User: The target is a dinitrogenase iron-molybdenum cofactor biosynthesis domain-containing protein from Bacillota.

Target sequence: MMRIAIPLADGDVAPHVGHCRSYLIADVEDGKVVHTEEVANPGHGPGGPPPVFLANQGVNLVLAWGIPQHARELFRRHGVEYIVGCHGEARRVLQDYLAGTLKLTDQGLEGDGCSCH

Starting nanobody sequence: EVQLLESGGGEVQPGGSLRLSCAASGFTVSDYYMSWYRQAPGKQREWVSYIGVAGFTYYAESVKGRFTISRDNAKNTLYLQMSSLRAEDTAVYYCAKADYPLPGGRVNEANLVWGQGTLVTVKP

Predicted structure:
């Protein structure tokens, strides 16, 4: 059983892992999705920043477009794997990941990792 | 330019140990799913291990309990600590950069970037 989270923006992968209203949470067993739900992003609630919140939700893997460096460090500290550069419709990204055909964009990993250029 | 430079191979007696290193340049190892592969003479290349961005490690059944993959993010270097070596471990060992993991503990192999390899020989 694997639990995957994707930050949502109107059905698409949100540009920033922590700046989203909700997450698509998918439970995967034997390469197949067995359950999905949409879970609200609590923001700065008692569960901590988004990486800590997702870890406490039992998330094993995050598929995201952009993850800033401080969030990557928190994911790593809390044992959550992540893939950056996921873009497009969230459910399509999920299916492409499971099929092994997901293509990643460089925009989530640009240069020195600074959005400021 | 993405480059991977393996080192640390050599000859060892059965039961011995070696530590392989893979120095990476052109990318940050902690942003990717790094893996080790090996190819014995006359055989197909086989997956040995990978380490995820959050540090989860996965191993082929043939090496589980004997090999340990790790990395040093400050040195941008991947390691494979090999222990209890056997004759069947004789192979050229390659590190590889993978884009993401697959369900079931392997990595996506479509866009792997490989090093030149380092030879490990376990004497009879």

Advisor: All structures and binding effects here are predicted by computation, not measured in a laboratory.

User: What happens on changing the binder's alanine 54 to asparagine?

Advisor: This is predicted to diminish binding sharply. Ala54, in the CDR2 loop, nestles against target Gly79, Val80 and Glu81, and its backbone hydrogen-bonds to Glu81. The variant has no reliable bound position, perhaps because asparagine is too large and polar for the spot.

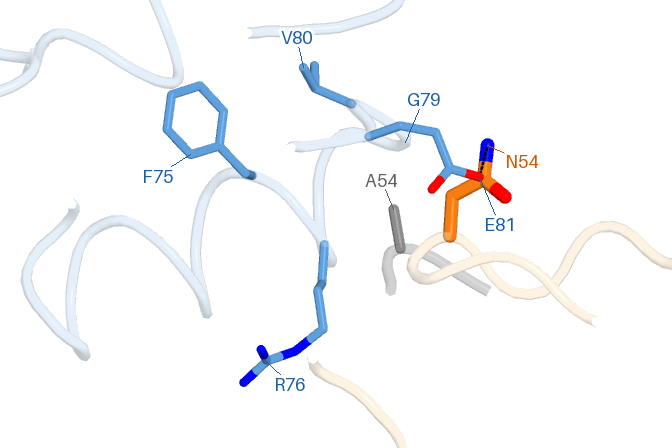
Binder alanine 54 (gray) to asparagine (orange), with target Arg76, Gly79, Val80 and Glu81 in blue. Only one of the repeated predictions is pictured each time, with dashes for its possible hydrogen bonds; a bond that most other predictions lack is treated as absent in the text.

User: And alanine 54 to phenylalanine?

Advisor: It is a far poorer predicted binder, with no dependable placement on the target. A hydrophobic ring fails as the amide does, suggesting that space beside target Gly79 to Glu81 is limited.

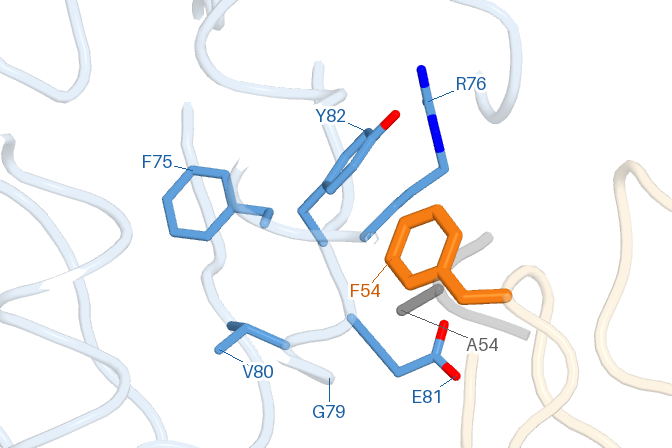
Alanine 54 to phenylalanine, with target Gly79, Val80, Glu81 and Tyr82.

User: What about tyrosine 100 to isoleucine, in the binder's CDR3?

Advisor: The modelled interface deteriorates severely. Tyr100 lies against a hydrophobic patch of target Ile83, Tyr97, Leu102 and Leu104, and hydrogen-bonds to the target backbone at Gly100 and Leu102. Isoleucine has neither the ring nor the hydroxyl, which may explain why no convincing complex emerges.

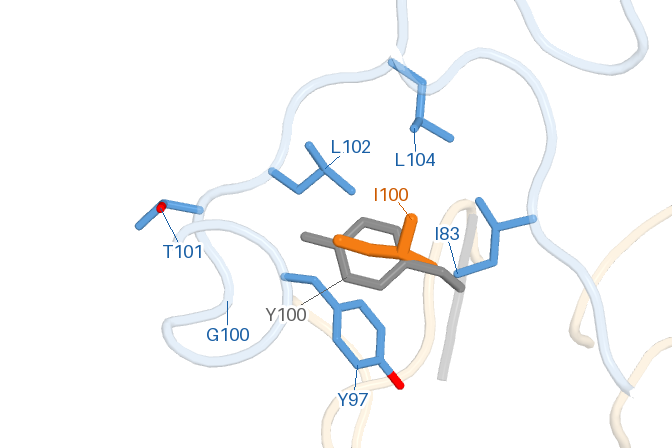
Tyrosine 100 to isoleucine, with target Ile83, Tyr97, Leu102 and Leu104.

User: How does the binder's tyrosine 33 to methionine fare?

Advisor: The change is predicted to diminish binding greatly. Tyr33, in CDR1, touches and hydrogen-bonds to target Glu81 and also bonds to the backbone of target Tyr82. Methionine's side chain cannot donate a hydrogen bond, a plausible reason the binder's placement becomes uncertain.

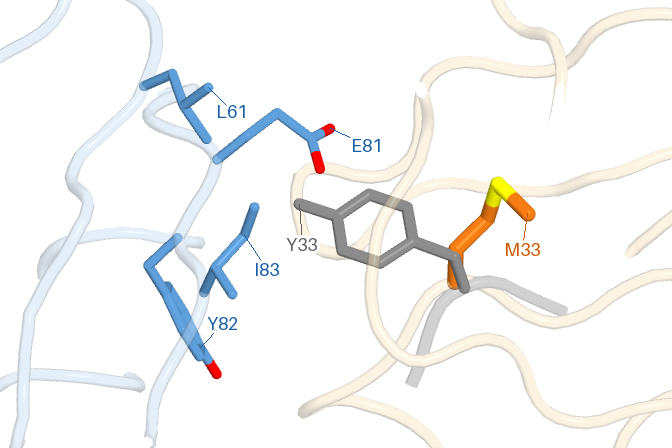
Tyrosine 33 to methionine, with target Leu61, Glu81, Tyr82 and Ile83.

User: And tyrosine 100 to valine?

Advisor: This is a poorer predicted binder, so the start remains the parent sequence. No trustworthy complex appears, and valine is probably too short to cover the target's hydrophobic patch. The contacts do not explain why it loses less than isoleucine.

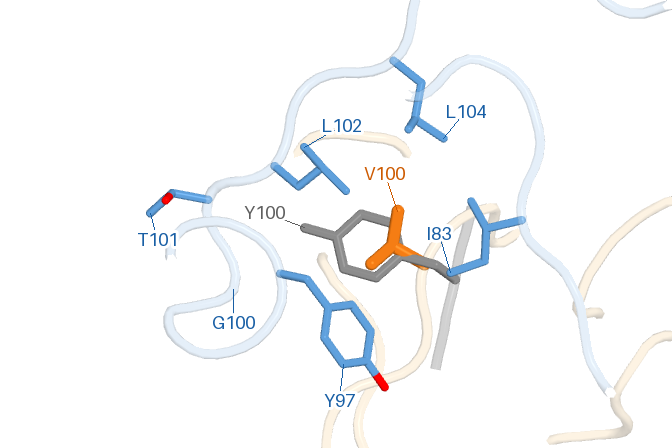
Tyrosine 100 to valine, with target Ile83, Tyr97, Leu102 and Leu104.

User: What does proline 101 to methionine do in CDR3?

Advisor: The modelled interface improves, and this becomes the parent sequence. Pro101 rests on target Ile83, whereas Met101 hydrogen-bonds through its backbone to target Tyr97. Removing proline frees a backbone NH and may let the loop resettle. Binder Tyr33 now reaches target Ile83, and binder Leu102 meets target Tyr97 and Leu98. In exchange, binder Pro103 leaves target Tyr97, and binder Asn108 loses its bond to target Gly100.

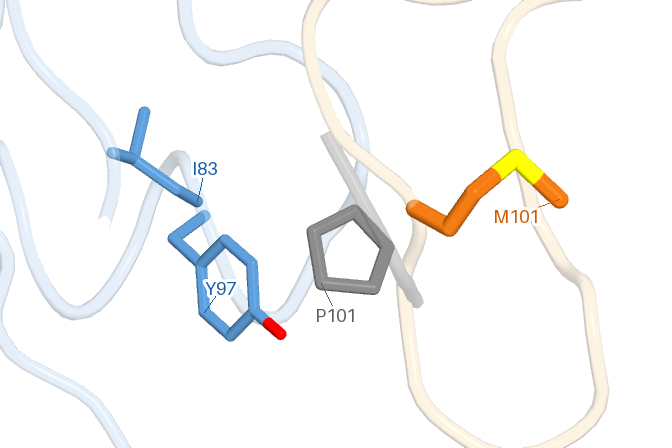
Proline 101 to methionine, with target Ile83 and Tyr97.

User: On that parent sequence, what about alanine 54 to aspartate?

Advisor: Aspartate makes a much poorer predicted binder. Ala54 here sits against target Arg76 and Glu81, keeping its backbone bond to the latter. The variant cannot be placed reliably; crowding and repulsion from Glu81 probably outweigh any attraction to Arg76.

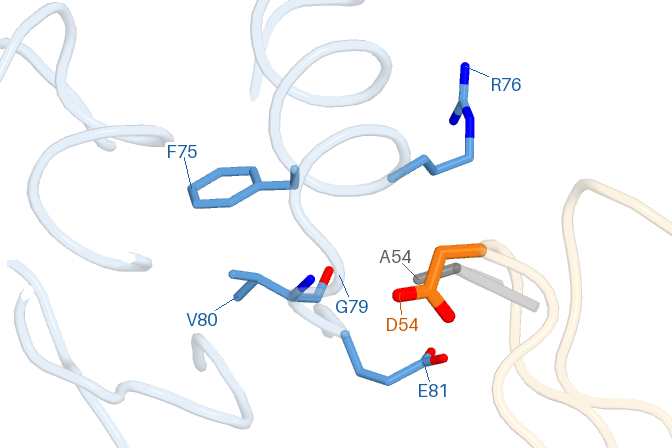
Alanine 54 to aspartate, overlaid on the parent's pose, with target Arg76 and Glu81.

User: And tyrosine 100 to isoleucine, with Met101 present?

Advisor: Again it is predicted to diminish binding steeply, leaving no credible bound arrangement. Met101 apparently cannot make up for the ring's hydrophobic contacts and the bond to the backbone of target Leu102.

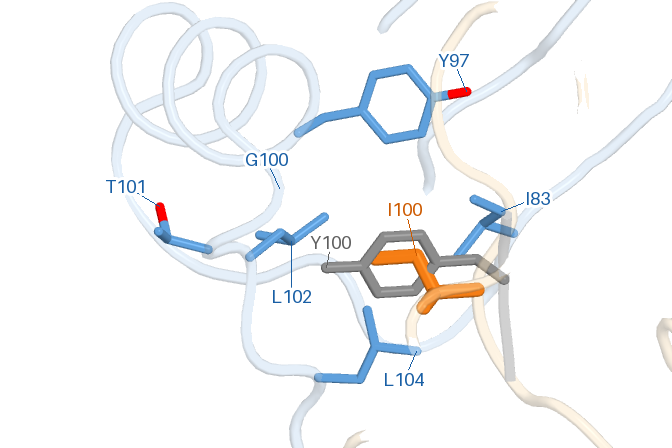
Tyrosine 100 to isoleucine, with target Ile83, Tyr97, Leu102 and Leu104.

User: What about tyrosine 100 to tryptophan?

Advisor: The modelled interface deteriorates. Tryptophan keeps tyrosine's contacts, including the bond to target Leu102, and also touches target Gly100. However, binder Tyr33 loses its hold on target Tyr82 and Ile83, and binder Met101 its bond to target Tyr97. The larger ring seems to fit at its neighbours' expense.

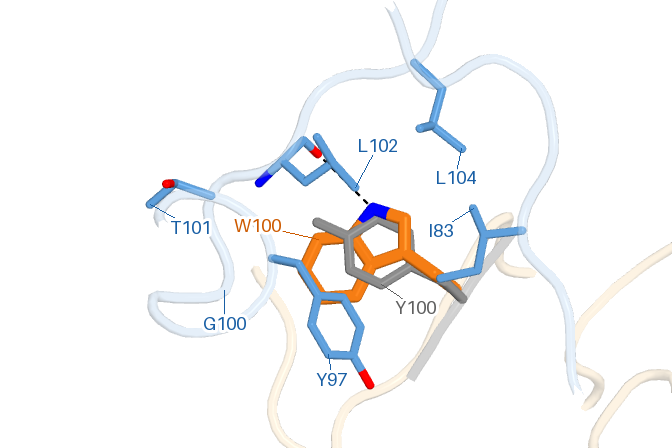
Tyrosine 100 to tryptophan, with target Ile83, Tyr97, Gly100, Leu102 and Leu104.

User: How does a trial pairing the binder's phenylalanine 56 to lysine and leucine 102 to arginine turn out?

Advisor: Together they are predicted to boost binding, and both enter the parent sequence. Lys56, in CDR2, preserves the contacts with target Gly79 and Glu81, including the backbone bond. Arg102, like leucine, lies against target Tyr97, Leu98 and Gly100. Binder Asn108 gains a backbone-to-backbone bond with target Gly100, while binder Tyr33 loses its bond to Glu81. Lysine's charge may suit that glutamate, but neither change can be credited alone.

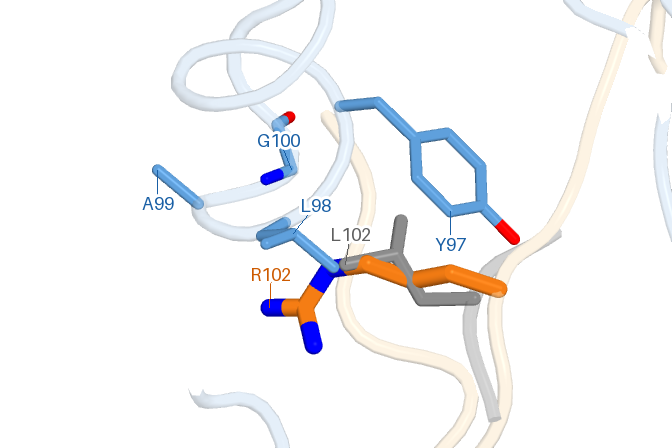
Leucine 102 to arginine, with target Tyr97, Leu98, Ala99 and Gly100.

User: What follows from tyrosine 33 to isoleucine?

Advisor: The result is a far poorer predicted binder whose position on the target is unclear. In the parent sequence, Tyr33 bonds to the backbone of target Tyr82 and leans on target Ile83. Hydrophobicity without tyrosine's reach and hydroxyl appears insufficient.

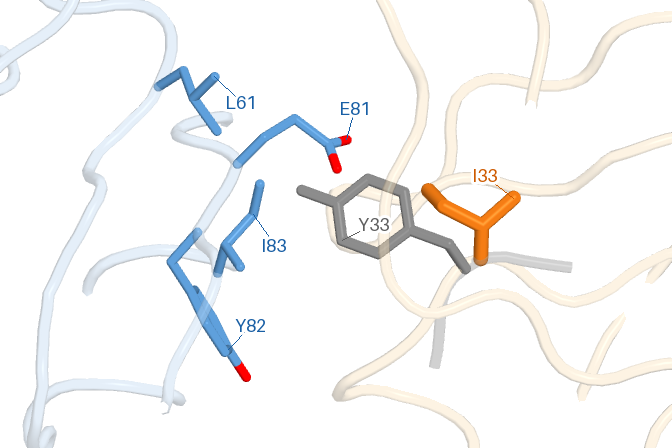
Tyrosine 33 to isoleucine, with target Leu61, Glu81, Tyr82 and Ile83.

User: And tyrosine 100 to phenylalanine?

Advisor: This is predicted to diminish binding. The ring still covers the hydrophobic patch, but the bond to the backbone of target Leu102 disappears. Although binder Tyr33 regains its bond to target Glu81, the comparison suggests that Tyr100's hydroxyl itself contributes.

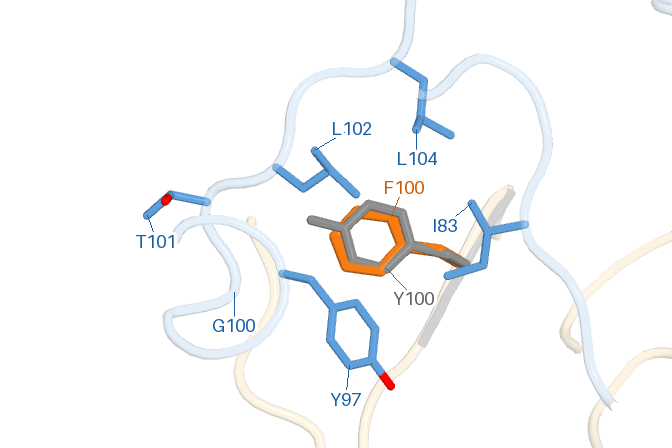
Tyrosine 100 to phenylalanine, with target Ile83, Tyr97, Leu102 and Leu104.

User: How about tyrosine 33 to aspartate?

Advisor: The modelled interface deteriorates badly, and the binder has no well-defined placement. Aspartate is probably too short to reach target Tyr82 and Ile83 as tyrosine does, and it brings negative charge near target Glu81.

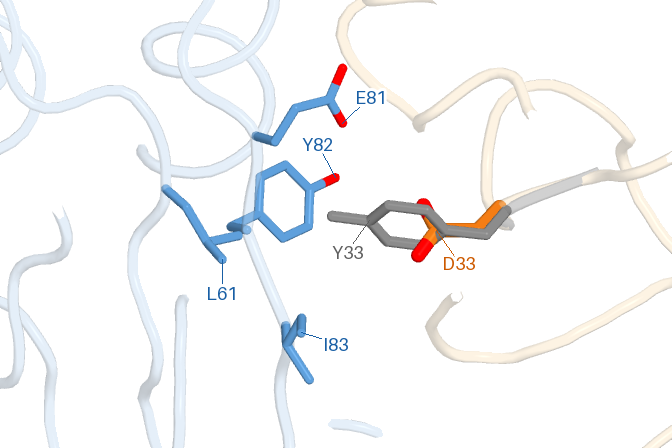
Tyrosine 33 to aspartate, overlaid on the parent's pose, with target Glu81, Tyr82 and Ile83.

User: What does tyrosine 100 to leucine do?

Advisor: Leucine gives a much poorer predicted binder, without a convincing complex. Only aromatic residues have held the binder in place from this position, so the patch around target Ile83 and Tyr97 seems to need a broad, flat partner.

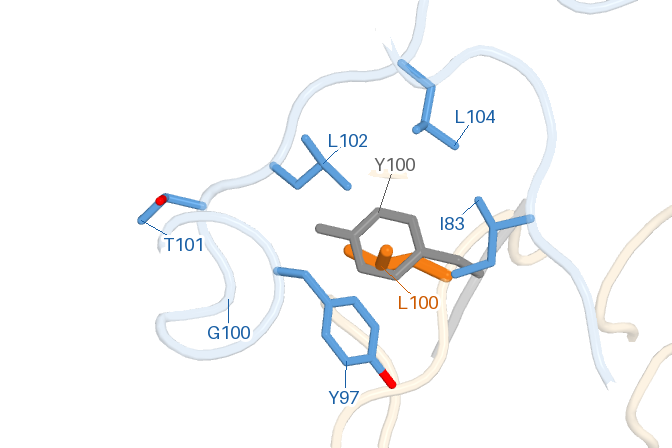
Tyrosine 100 to leucine, with target Ile83, Tyr97, Leu102 and Leu104.

User: And the binder's valine 53 to tryptophan together with tyrosine 100 to glutamate?

Advisor: The pair is predicted to diminish binding drastically, with no reliable bound structure. Val53, in CDR2, touches target Tyr82 and bonds through its backbone to target Glu81. Tryptophan may crowd that strand, while glutamate would put a charge on the hydrophobic patch. This trial cannot separate their effects.

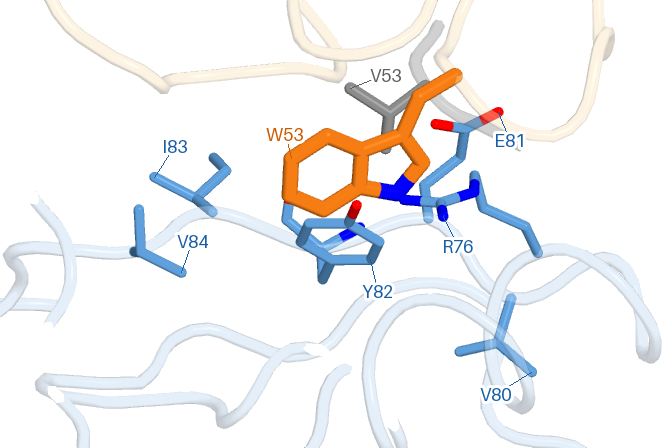
Valine 53 to tryptophan, overlaid on the parent's pose, with target Arg76, Glu81 and Tyr82.

User: What about alanine 54 to lysine?

Advisor: The modelled interface deteriorates greatly, and where the binder sits becomes doubtful. Alanine fits among target Arg76, Gly79, Val80 and Glu81. Since both charges fail here, lysine's bulk is a likelier cause than the sign of its charge.

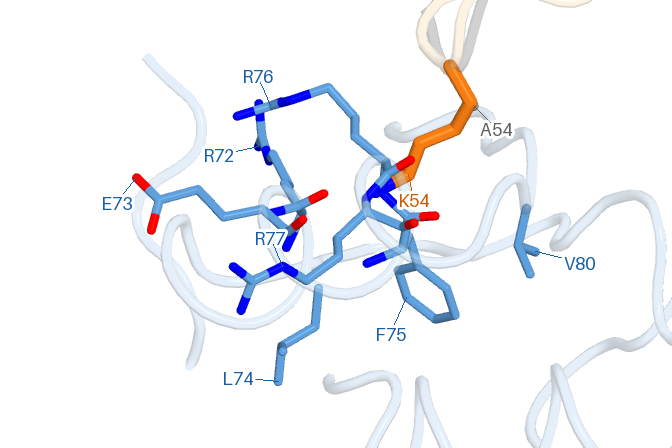
Alanine 54 to lysine, overlaid on the parent's pose, with target Phe75, Arg76 and Val80.

User: How does the binder's arginine 102 to valine fare?

Advisor: It is a better predicted binder and becomes the parent sequence. Valine keeps the contacts with target Tyr97 and Leu98 but gives up Gly100, and binder Arg106 gains a hydrogen bond to the backbone of target Leu98. A compact hydrophobic side chain may suit this helical surface and leave room for Arg106.

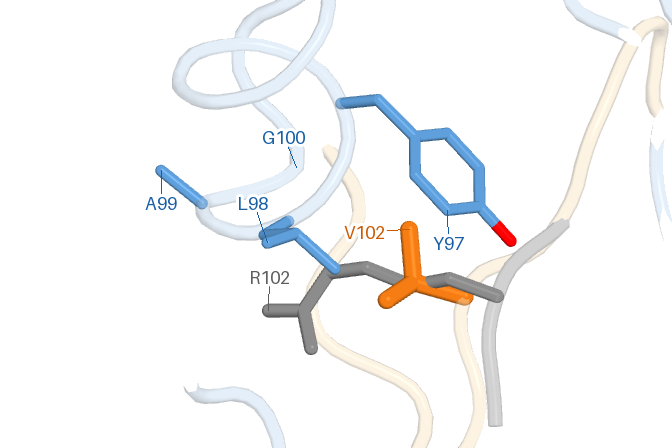
Arginine 102 to valine, with target Tyr97, Leu98, Ala99 and Gly100.

User: And alanine 54 to serine?

Advisor: Serine is predicted to diminish binding sharply. It keeps the backbone bond to target Glu81 and adds a side-chain bond, but loses touch with target Arg76 and Val80. Binder Gly55 and Lys56 lose their backbone bonds to Glu81, and Lys56 no longer rests against it. The hydroxyl may compete with the loop's backbone for that carboxylate.

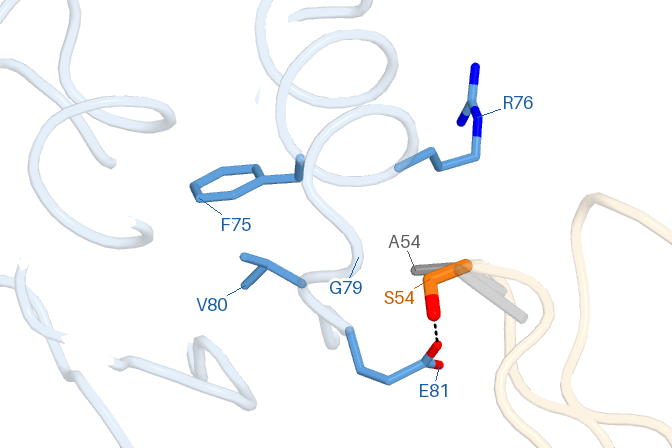
Alanine 54 to serine, with target Arg76, Gly79, Val80 and Glu81.

User: Which design is best overall?

Advisor: The one combining phenylalanine 56 to lysine, proline 101 to methionine and leucine 102 to valine. It is a far better predicted binder than the start, with a confidently modelled interface.

Its sequence: EVQLLESGGGEVQPGGSLRLSCAASGFTVSDYYMSWYRQAPGKQREWVSYIGVAGKTYYAESVKGRFTISRDNAKNTLYLQMSSLRAEDTAVYYCAKADYMVPGGRVNEANLVWGQGTLVTVKP

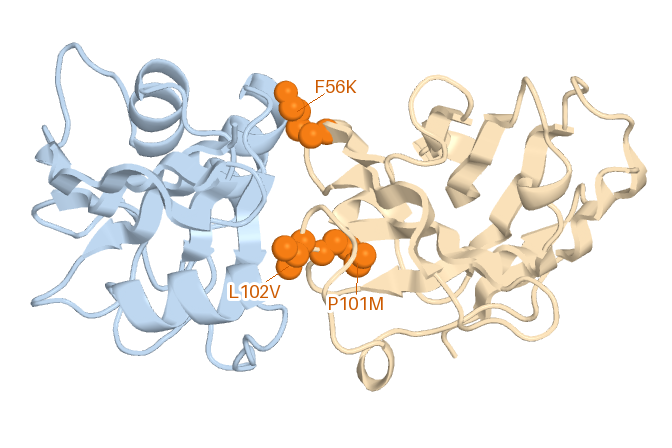
The final complex, with the target pale blue, the binder pale orange and side chains differing from the start as orange spheres.

User: What does this target want from a binder?

Advisor: The predictions favor a grip on two neighbouring areas. At the target's Glu81 to Ile83 strand, the backbone of binder residues 53 to 56 bonds to Glu81, while binder Tyr33 engages Tyr82 and Ile83. Position 54 does best with small, nonpolar alanine, and position 33 with tyrosine's ring and hydroxyl.

At the hydrophobic patch, they favor binder Tyr100, which both covers the surface and bonds to the target backbone. Beside it they prefer methionine to proline at 101, and compact valine at 102 against target Tyr97 and Leu98. Binder Lys56 is compatible, though its own contribution is unresolved.

The predictions argue against larger or polar residues at 54, nonaromatic replacements at 33 or 100 and, less strongly, phenylalanine or tryptophan at 100. They also disfavor gaining a local contact at the cost of the hydrogen bonds around it.